Engineer: The target is the SqdX protein from an unclassified Faecalibacterium, possibly just one domain of it: MTVEDRQKCRAALWHWKLIERQTDPRNLSWAQALRRTAAYYERRDPIRAGILKERYRRHRTEEQVLEELHIGRTTYQKANTDLMSTLAVYAAQEGAL

The starting binder is a nanobody, numbered sequentially along its chain: QVQLVESGGGLVQAGGSLRLSCAASGSTLSIDYMGWYRQAPGKQRDFLAVIVNGSLTFYADSVKGRFTISRDNAKNTAYLQMNSLKVEDTAVYYCAAVLEGDSMTEYWGQGTQVTVSS

Backbone model:
């Protein structure tokens, strides 16, 4: 995953609630990629699903997320890397990347 | 430390245009993305637009087709071109930036007032 792709995925995650409400064709591919990313983790990984919810949908601070999920910073950082990689794969499949 | 300074606000008639600028400064800057928000009195701060790496943009539906975000990476400056302004666009406009390597820590400007009269 390139630096540029990672930057786009971070921006898409942070603006997830906005992107999912948009009808702009440029956002539809990102909205679908985000939806697929969430669906992938929903039943497989409560830590990554929790980060998607608490960090990227609710915009809680990183400290609040660490406390809520009972995880350390290293686990959180690895989970974010995995979220970015998964989103990048789906975004490429949807034509957003 | 990063400082953001917005400029270009003012009074404009409905149907008119304004161009906002946001200059980011600091000793060493590696900005991941920059964005524009606004806040009308008594309302929550609303997202308008974001630009990533000079090429990827997202817009709120309320401003799609009327506002254009752009960025000069060499100057660490973001711009918001606002066309076909409406009275409903009256607000304080804020610039935000996220630095590369930061865990979504947003830096905010002081805001610039835009007032659209009919």
């Amino acid at each position: 995953m390139t630096v540029e792709d990672r930057q786009k995925c971070r921006a898409a995650l942070w603006h997830w609630k906005l992107i999912e409400r948009q009808t702009d064709p440029r956002n539809l591919s990102w909205a679908q990629a985000l939806r697929r990313t969430a669906a992938y983790y929903e039943r497989r990984d409560p830590i990554r699903a929790g980060i998607l919810k608490e960090r990227y949908r609710r915009h809680r601070t990183e400290e609040q997320v660490l406390e809520e999920l009972h995880i350390g910073r290293t686990t959180y950082q690895k989970a974010n890397t995995d979220l970015m990689s998964t989103l990048a794969v789906y975004a490429a499949q949807e034509g957003a990347l | 430390q990063v400082q953001l300074v917005e400029s270009g606000g003012g009074l404009v008639q409905a149907g008119g245009s304004l161009r906002l600028s946001c200059a980011a400064s600091g000793s060493t800057l590696s900005i991941d993305y920059m964005g524009w928000y606004r806040q009308a009195p008594g309302k929550q701060r609303d997202f308008l637009a974001v630009i990533v790496n000079g090429s990827l943009t997202f817009y709120a539906d309320s401003v799609k087709g009327r506002f254009t975000i752009s960025r000069d990476n060499a100057k660490n400056t973001a711009y918001l071109q606002m066309n076909s302004l409406k009275v409903e666009d009256t607000a304080v406009y804020y610039c935000a930036a996220v630095l590369e390597g930061d865990s979504m820590t947003e830096y905010w400007g002081q805001g610039t007032q835009v007032t659209v009269s009919s």

Analyst: All the structures here are computed, and every change in binding is a prediction rather than a measurement.

Engineer: What does V52G, in the nanobody's CDR2, do?

Analyst: It is predicted to destabilize the complex. V52 rests against the target's helical residues Q7 and K8, and with glycine no reliable binding pose emerges. Removing the side chain probably leaves a gap and loosens the loop. The starting design remains the parent, the one each candidate is built on and compared with.

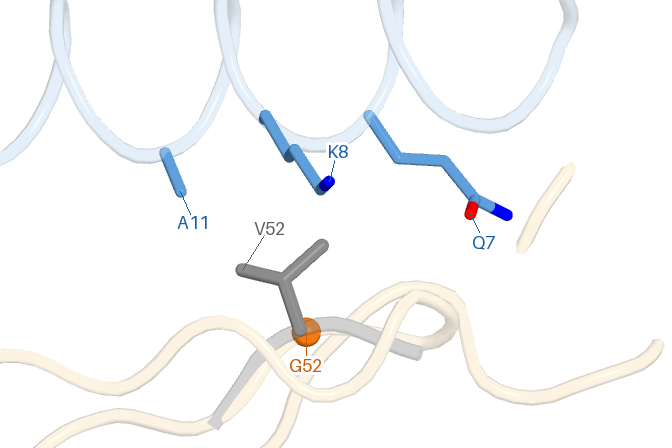
V52G laid onto the parent's pose near Q7, K8 and A11, with the old side chain gray, the new one orange and target residues blue. Dashes in these pictures mark polar contacts in a single prediction; the text goes by what most predictions agree on, which may be fewer bonds.

Engineer: And S55Y, in the same loop?

Analyst: That candidate is predicted to diminish binding, so it is dropped. S55 only grazes target K8, and the tyrosine version cannot be placed with confidence. A large ring may not fit here, though so faint a contact explains little.

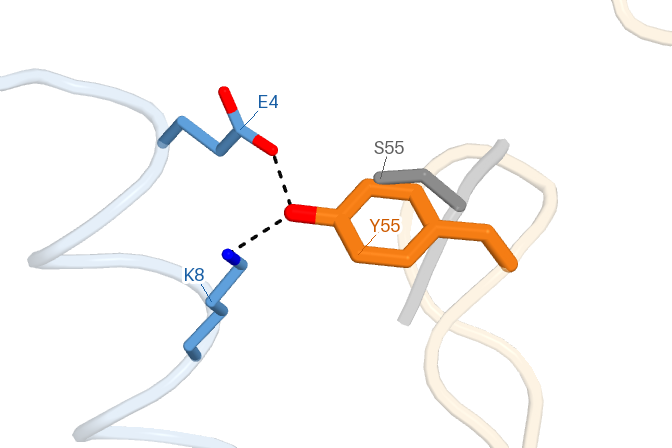
S55Y with target residues E4 and K8.

Engineer: How does Y33L fare in CDR1?

Analyst: The substitution is predicted to destabilize the complex and is not kept. Y33 lies against target A11, whereas the leucine candidate has no dependable pose. Alanine's tiny side chain leaves room for a flat ring to approach the helix, and branched leucine may cover that surface poorly.

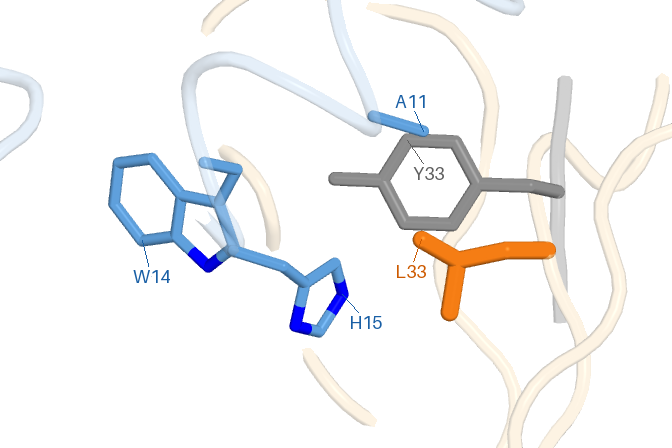
Y33L beside target A11, W14 and H15.

Engineer: What about E106I in CDR3?

Analyst: It is predicted to diminish binding, and the parent stands. E106 hydrogen-bonds to target W14. Isoleucine cannot make that bond, and it branches right next to the backbone. With the resulting pose uncertain, I cannot tell whether chemistry or shape is responsible.

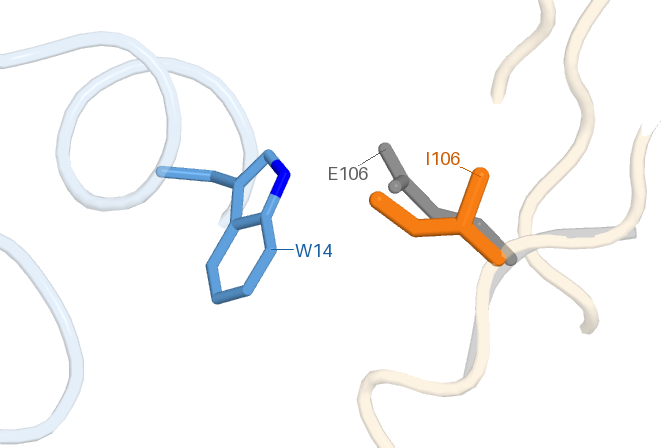
E106I laid onto the parent's pose beside target W14.

Engineer: Suppose position 52 takes a charge, with V52D.

Analyst: Aspartate is predicted to destabilize the complex, so valine stays. The packing against target Q7 and K8 gives way to an uncertain pose, despite the lysine's opposite charge. Together with glycine, this suggests the site favors a nonpolar group against the carbon stems of those side chains.

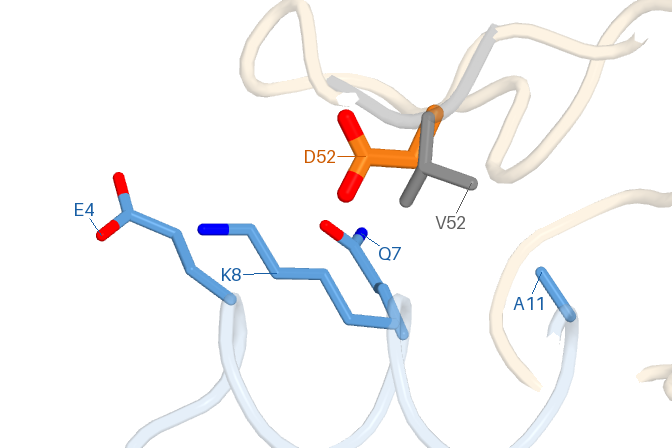
V52D laid onto the parent's pose among target E4, Q7, K8 and A11.

Engineer: What happens with S103R in CDR3?

Analyst: Predicted binding is essentially unchanged. S103 makes a backbone hydrogen bond with target R55. R103 keeps it and adds another with target E62, while binder D32 now packs against target R10. The additions bring no clear benefit, so the substitution is left behind.

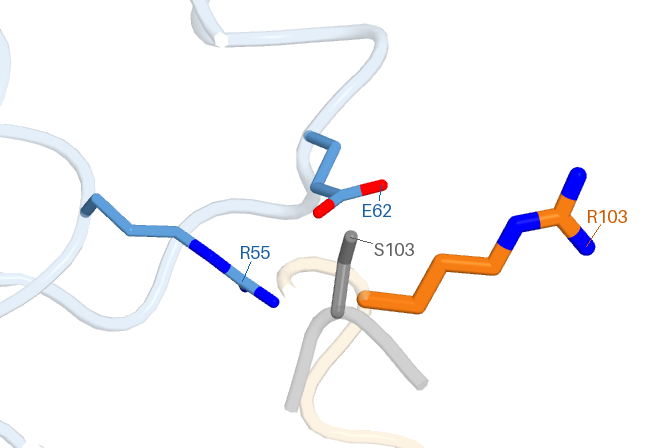
S103R with target R55 and E62.

Engineer: And Y33V?

Analyst: This candidate is predicted to diminish binding and is discarded. As with leucine, the ring's contact with target A11 is replaced by a pose too uncertain to read. I infer that being hydrophobic is not enough at 33, and that reach or flatness matters.

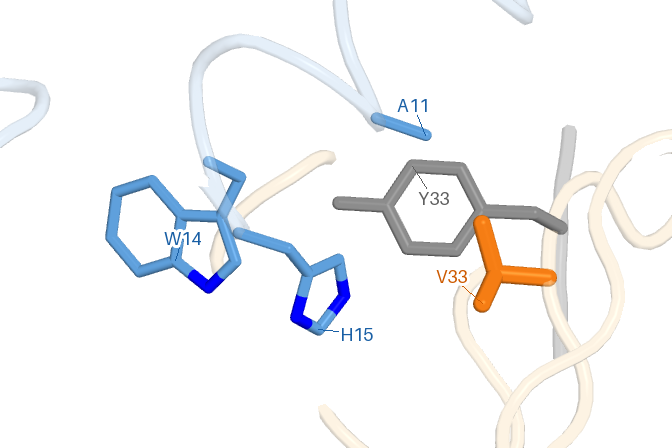
Y33V near target A11, W14 and H15.

Engineer: How do S55V and E106Y do together?

Analyst: The pair is predicted to destabilize the complex, and neither is retained. The parent has a light touch from S55 on target K8 and the bond from E106 to target W14; the candidate has no trustworthy arrangement. Either substitution, or both, could be responsible.

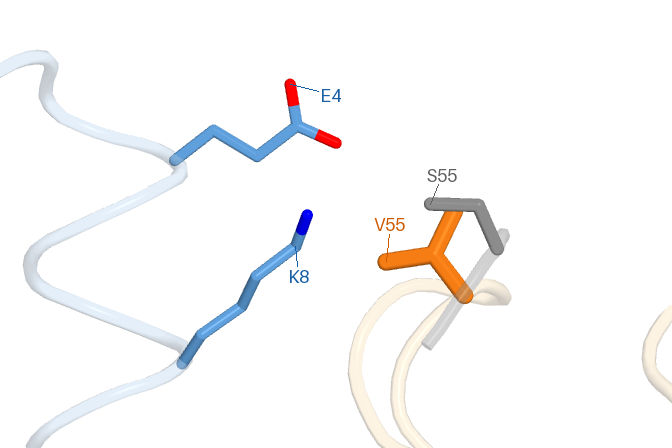
S55V with target E4 and K8.

Engineer: What of D32T in CDR1 with L56I in CDR2?

Analyst: Together they are predicted to diminish binding, so the parent is unchanged. D32 packs against and hydrogen-bonds to target Q7 and forms a salt bridge with target R10, while L56 nestles against target K8 and W30. Threonine removes the charge and isoleucine shifts a branch, but the candidate finds no convincing pose and their effects cannot be separated.

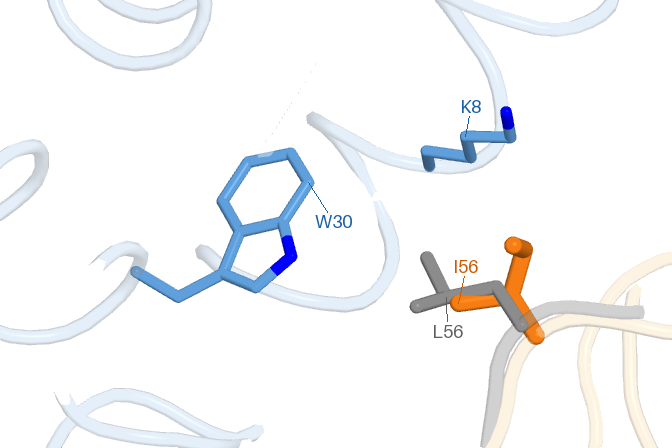
L56I beside target K8 and W30.

Engineer: And D32Q with S55A?

Analyst: That combination is predicted to leave binding about where it is, and it is not adopted. Q32 gives up the hydrogen bond and salt bridge but packs against target Q7 and R10. A55 has no lasting contact with the target. At least in this pairing, the charge at 32 appears dispensable.

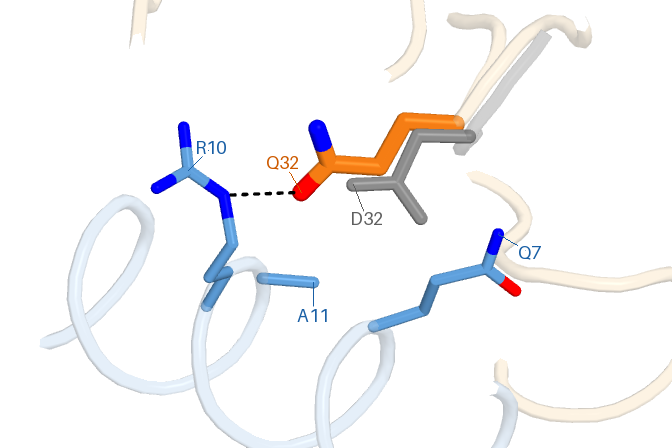
D32Q with target Q7, R10 and A11.

Engineer: What does D32Y do alongside M104N in CDR3?

Analyst: They are predicted to destabilize the complex, and both are dropped. In the parent, D32 engages target Q7 and R10, and M104 lies against target R10, W14 and R55. No credible pose survives the changes. Extra bulk at 32 could be the cause, as could a short polar group beside the tryptophan.

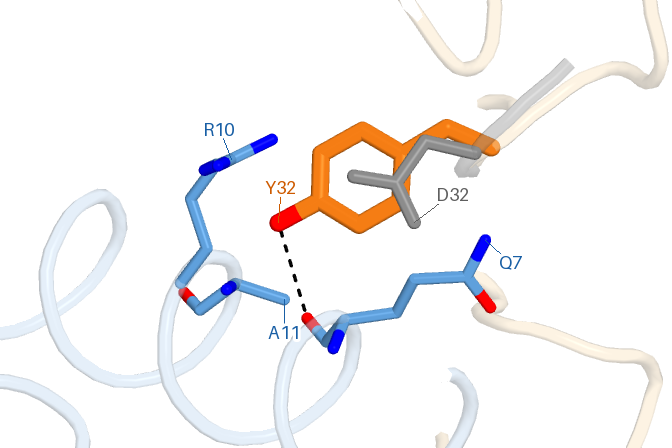
D32Y near target Q7, R10 and A11.

Engineer: How about F58W in CDR2?

Analyst: It is predicted to boost binding greatly, and this candidate becomes the parent. F58 sits in a hydrophobic patch formed by target A11, A12, I19 and W30. Tryptophan keeps that packing and adds a hydrogen bond to target N27. Its broader ring, with an NH to donate, seems well suited to a greasy site with a polar rim.

Elsewhere, binder D32 gains a salt bridge with target R6. Binder K64 gains one with target D24, though it also nears the like-charged R26, and binder Y59 stops packing against that arginine.

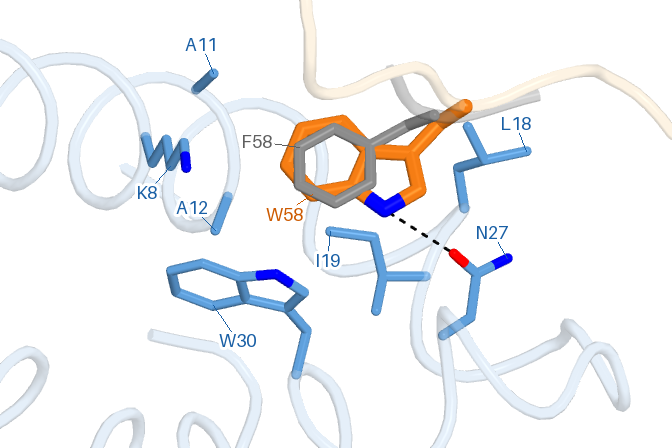
F58W among target K8, A11, A12, L18, I19, N27 and W30.

Engineer: On that parent, what does Y33H do?

Analyst: Histidine is predicted to diminish binding, so it is not carried forward. Y33 now packs against target A11 and H15; H33 keeps the first contact and trades the second for a hydrogen bond. Binder D61 gains hydrogen bonds with target Q22 and T23, but binder D32 loses its bonds to target R6 and Q7, and framework F47 leaves target H15. A smaller, more polar ring probably supports this surface less well.

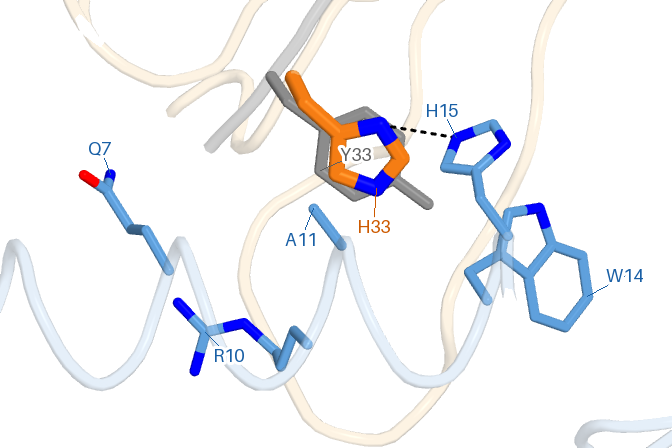
Y33H with target Q7, R10, A11, W14 and H15.

Engineer: What about M104I with E106L?

Analyst: This pair is predicted to stabilize the complex, giving a new parent. M104 packs against target R10 and W14; I104 keeps W14 and makes a backbone hydrogen bond with target R55. L106 gives up glutamate's hydrogen bond to W14 but still packs against it. Binder Y59 gains a backbone bond with target Q22, while binder K64 loses both its salt bridge and its like-charge encounter.

Two aliphatic side chains plausibly suit the tryptophan's nonpolar surface, though neither can be credited alone. The bond from 106 is apparently not essential, so the earlier E106I result may reflect shape or different neighbors.

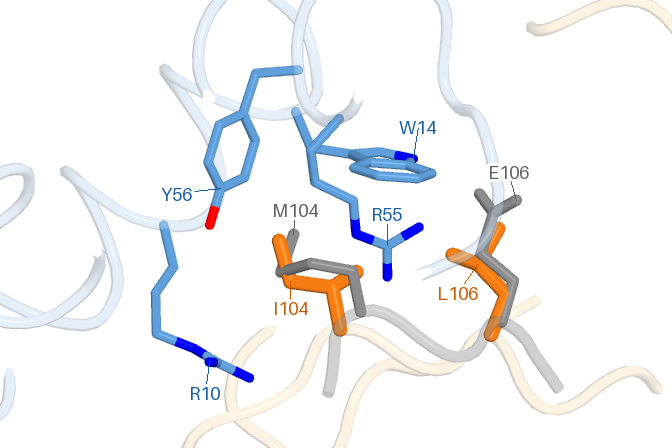
M104I and E106L with target R10, W14, R55 and Y56.

Engineer: And L56W?

Analyst: It is predicted to destabilize the complex severely, and leucine stays. L56 contacts target K8, R26 and W30, while W56 keeps only K8 and W30. The binder's W58 and I104 gain packing on target H15 and Y56 respectively, but hydrogen bonds from binder D32 to target Q7 and binder Y59 to target Q22 disappear. Such scattered changes suggest that the bulky ring shifts the whole nanobody.

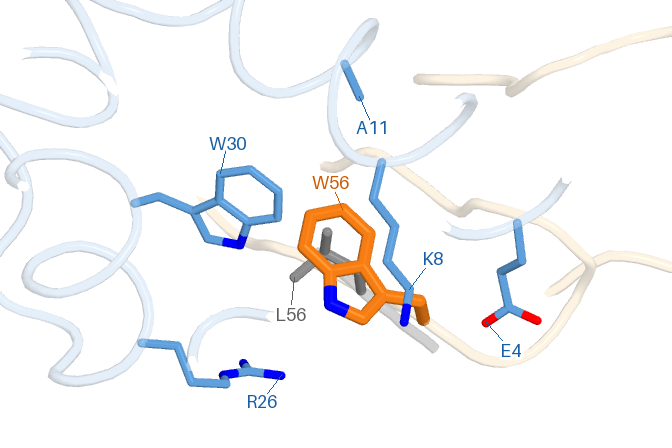
L56W among target E4, K8, A11, R26 and W30.

Engineer: What follows from S103Y?

Analyst: Tyrosine is predicted to diminish binding and is set aside. In this parent, S103 has a backbone hydrogen bond with target R10 and a hydrogen bond to target E62. Y103 keeps the former but only packs against target E62 and Q77. Since arginine bonded to E62 and was tolerated earlier, the lost polar contact may matter more than size.

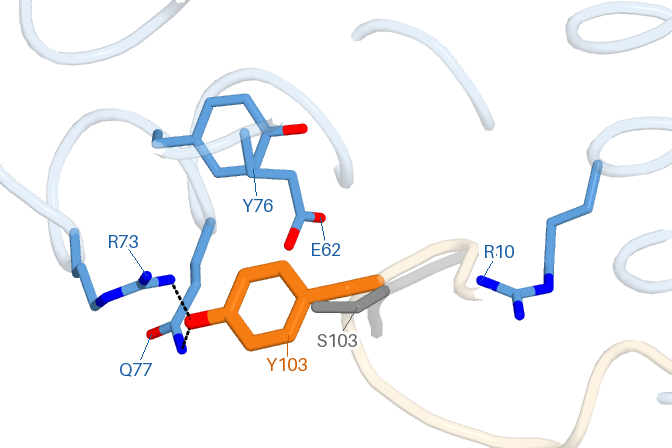
S103Y with target R10, E62, R73, Y76 and Q77.

Engineer: How does Y33F compare?

Analyst: It is predicted to boost binding, and the candidate takes over as parent. Y33 packs against target R10, A11 and H15. F33 keeps all three and adds target W14, although binder N53 loses its packing on target E4. Shedding the hydroxyl probably lets the ring settle against the helix while preserving the broad nonpolar face that leucine, valine and histidine lack.

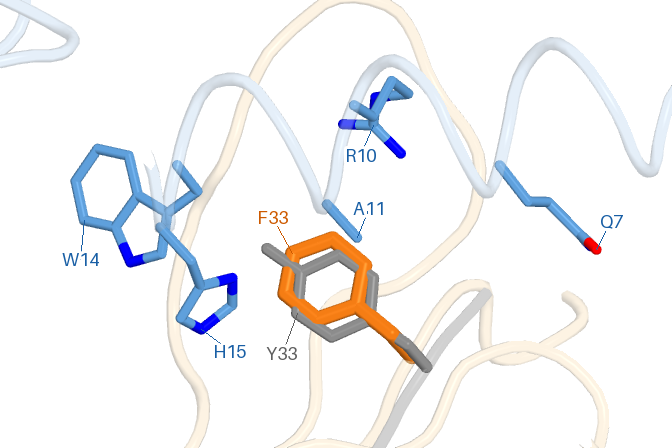
Y33F beside target Q7, R10, A11, W14 and H15.

Engineer: And N53L in CDR2?

Analyst: The prediction shows no real change in binding, so asparagine remains. N53 merely brushes target E4 and Q7, whereas L53 packs against both and against target K8. Binder S103 picks up a hydrogen bond to target E62, and binder L56 loses target R26. Extra packing on these charged and polar residues seems to bring little net benefit.

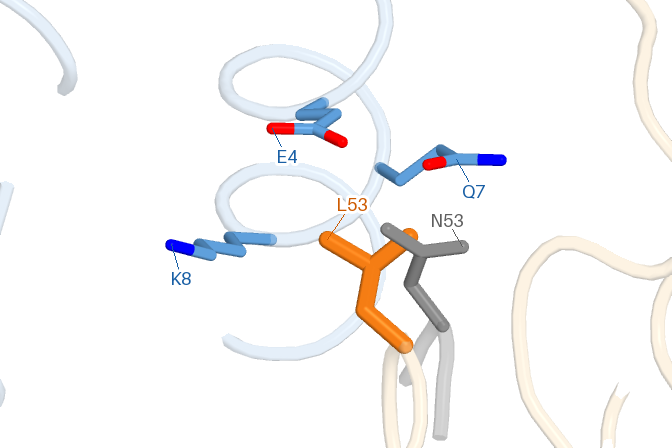
N53L with target E4, Q7 and K8.

Engineer: What about W58R with L106F?

Analyst: They are predicted to diminish binding sharply, and the parent is retained. W58 fills the patch at target A11, A12, I19 and W30 and bonds to target N27, while L106 rests on target W14. The candidate cannot be positioned reliably. A charge in that hydrophobic patch is a plausible cause, but phenylalanine at 106 may contribute too.

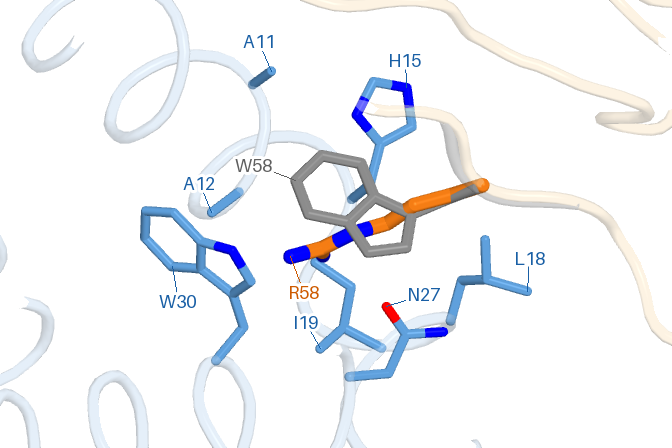
W58R laid onto the parent's pose among target A11, A12, H15, L18, I19, N27 and W30.

Engineer: Which design comes out best overall?

Analyst: The one carrying F58W, M104I, E106L and Y33F. It is predicted to bind far more strongly than the starting nanobody, with a confidently modelled interface. Its sequence is: QVQLVESGGGLVQAGGSLRLSCAASGSTLSIDFMGWYRQAPGKQRDFLAVIVNGSLTWYADSVKGRFTISRDNAKNTAYLQMNSLKVEDTAVYYCAAVLEGDSITLYWGQGTQVTVSS

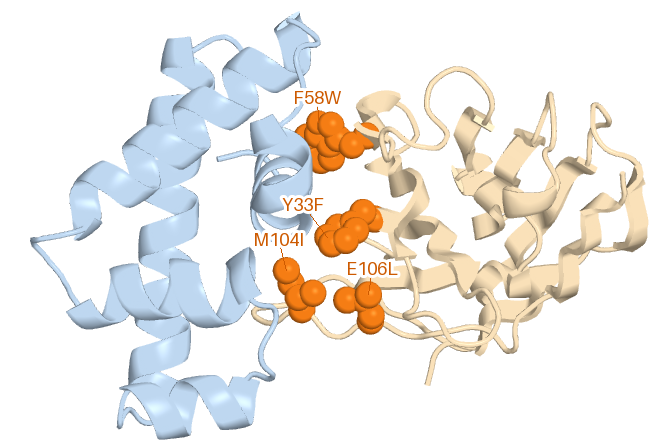
The whole final complex, with the target pale blue, the binder pale orange and side chains that differ from the start as orange spheres.

Engineer: So what does this target want from a binder?

Analyst: The predictions favor shape-matched nonpolar side chains along the target helix running through Q7, A11, W14 and H15. On the binder, that means tryptophan at 58, filling the patch by target I19 and W30 and bonding to N27, and phenylalanine at 33, spanning target R10 to H15. Isoleucine at 104 and leucine at 106 are favored as a pair against target W14. Valine at 52 and leucine at 56 supply moderately sized packing around target K8, while binder F47 and V50 cover target H15.

Polar contacts surround this core. Binder D32 engages target Q7 and R10, CDR3 holds target R6, R10 and R55 largely through backbone hydrogen bonds, and binder T57, Y59 and D61 bond to target R26 or Q22.

The predictions argue against glycine or aspartate at 52, aliphatic residues or histidine at 33, tyrosine at 55 or 103, isoleucine alone at 106 and especially tryptophan at 56. Arginine at 58 is suspect, though seen only in a pair. Simply adding contacts at 53 or 103 brings no predicted gain.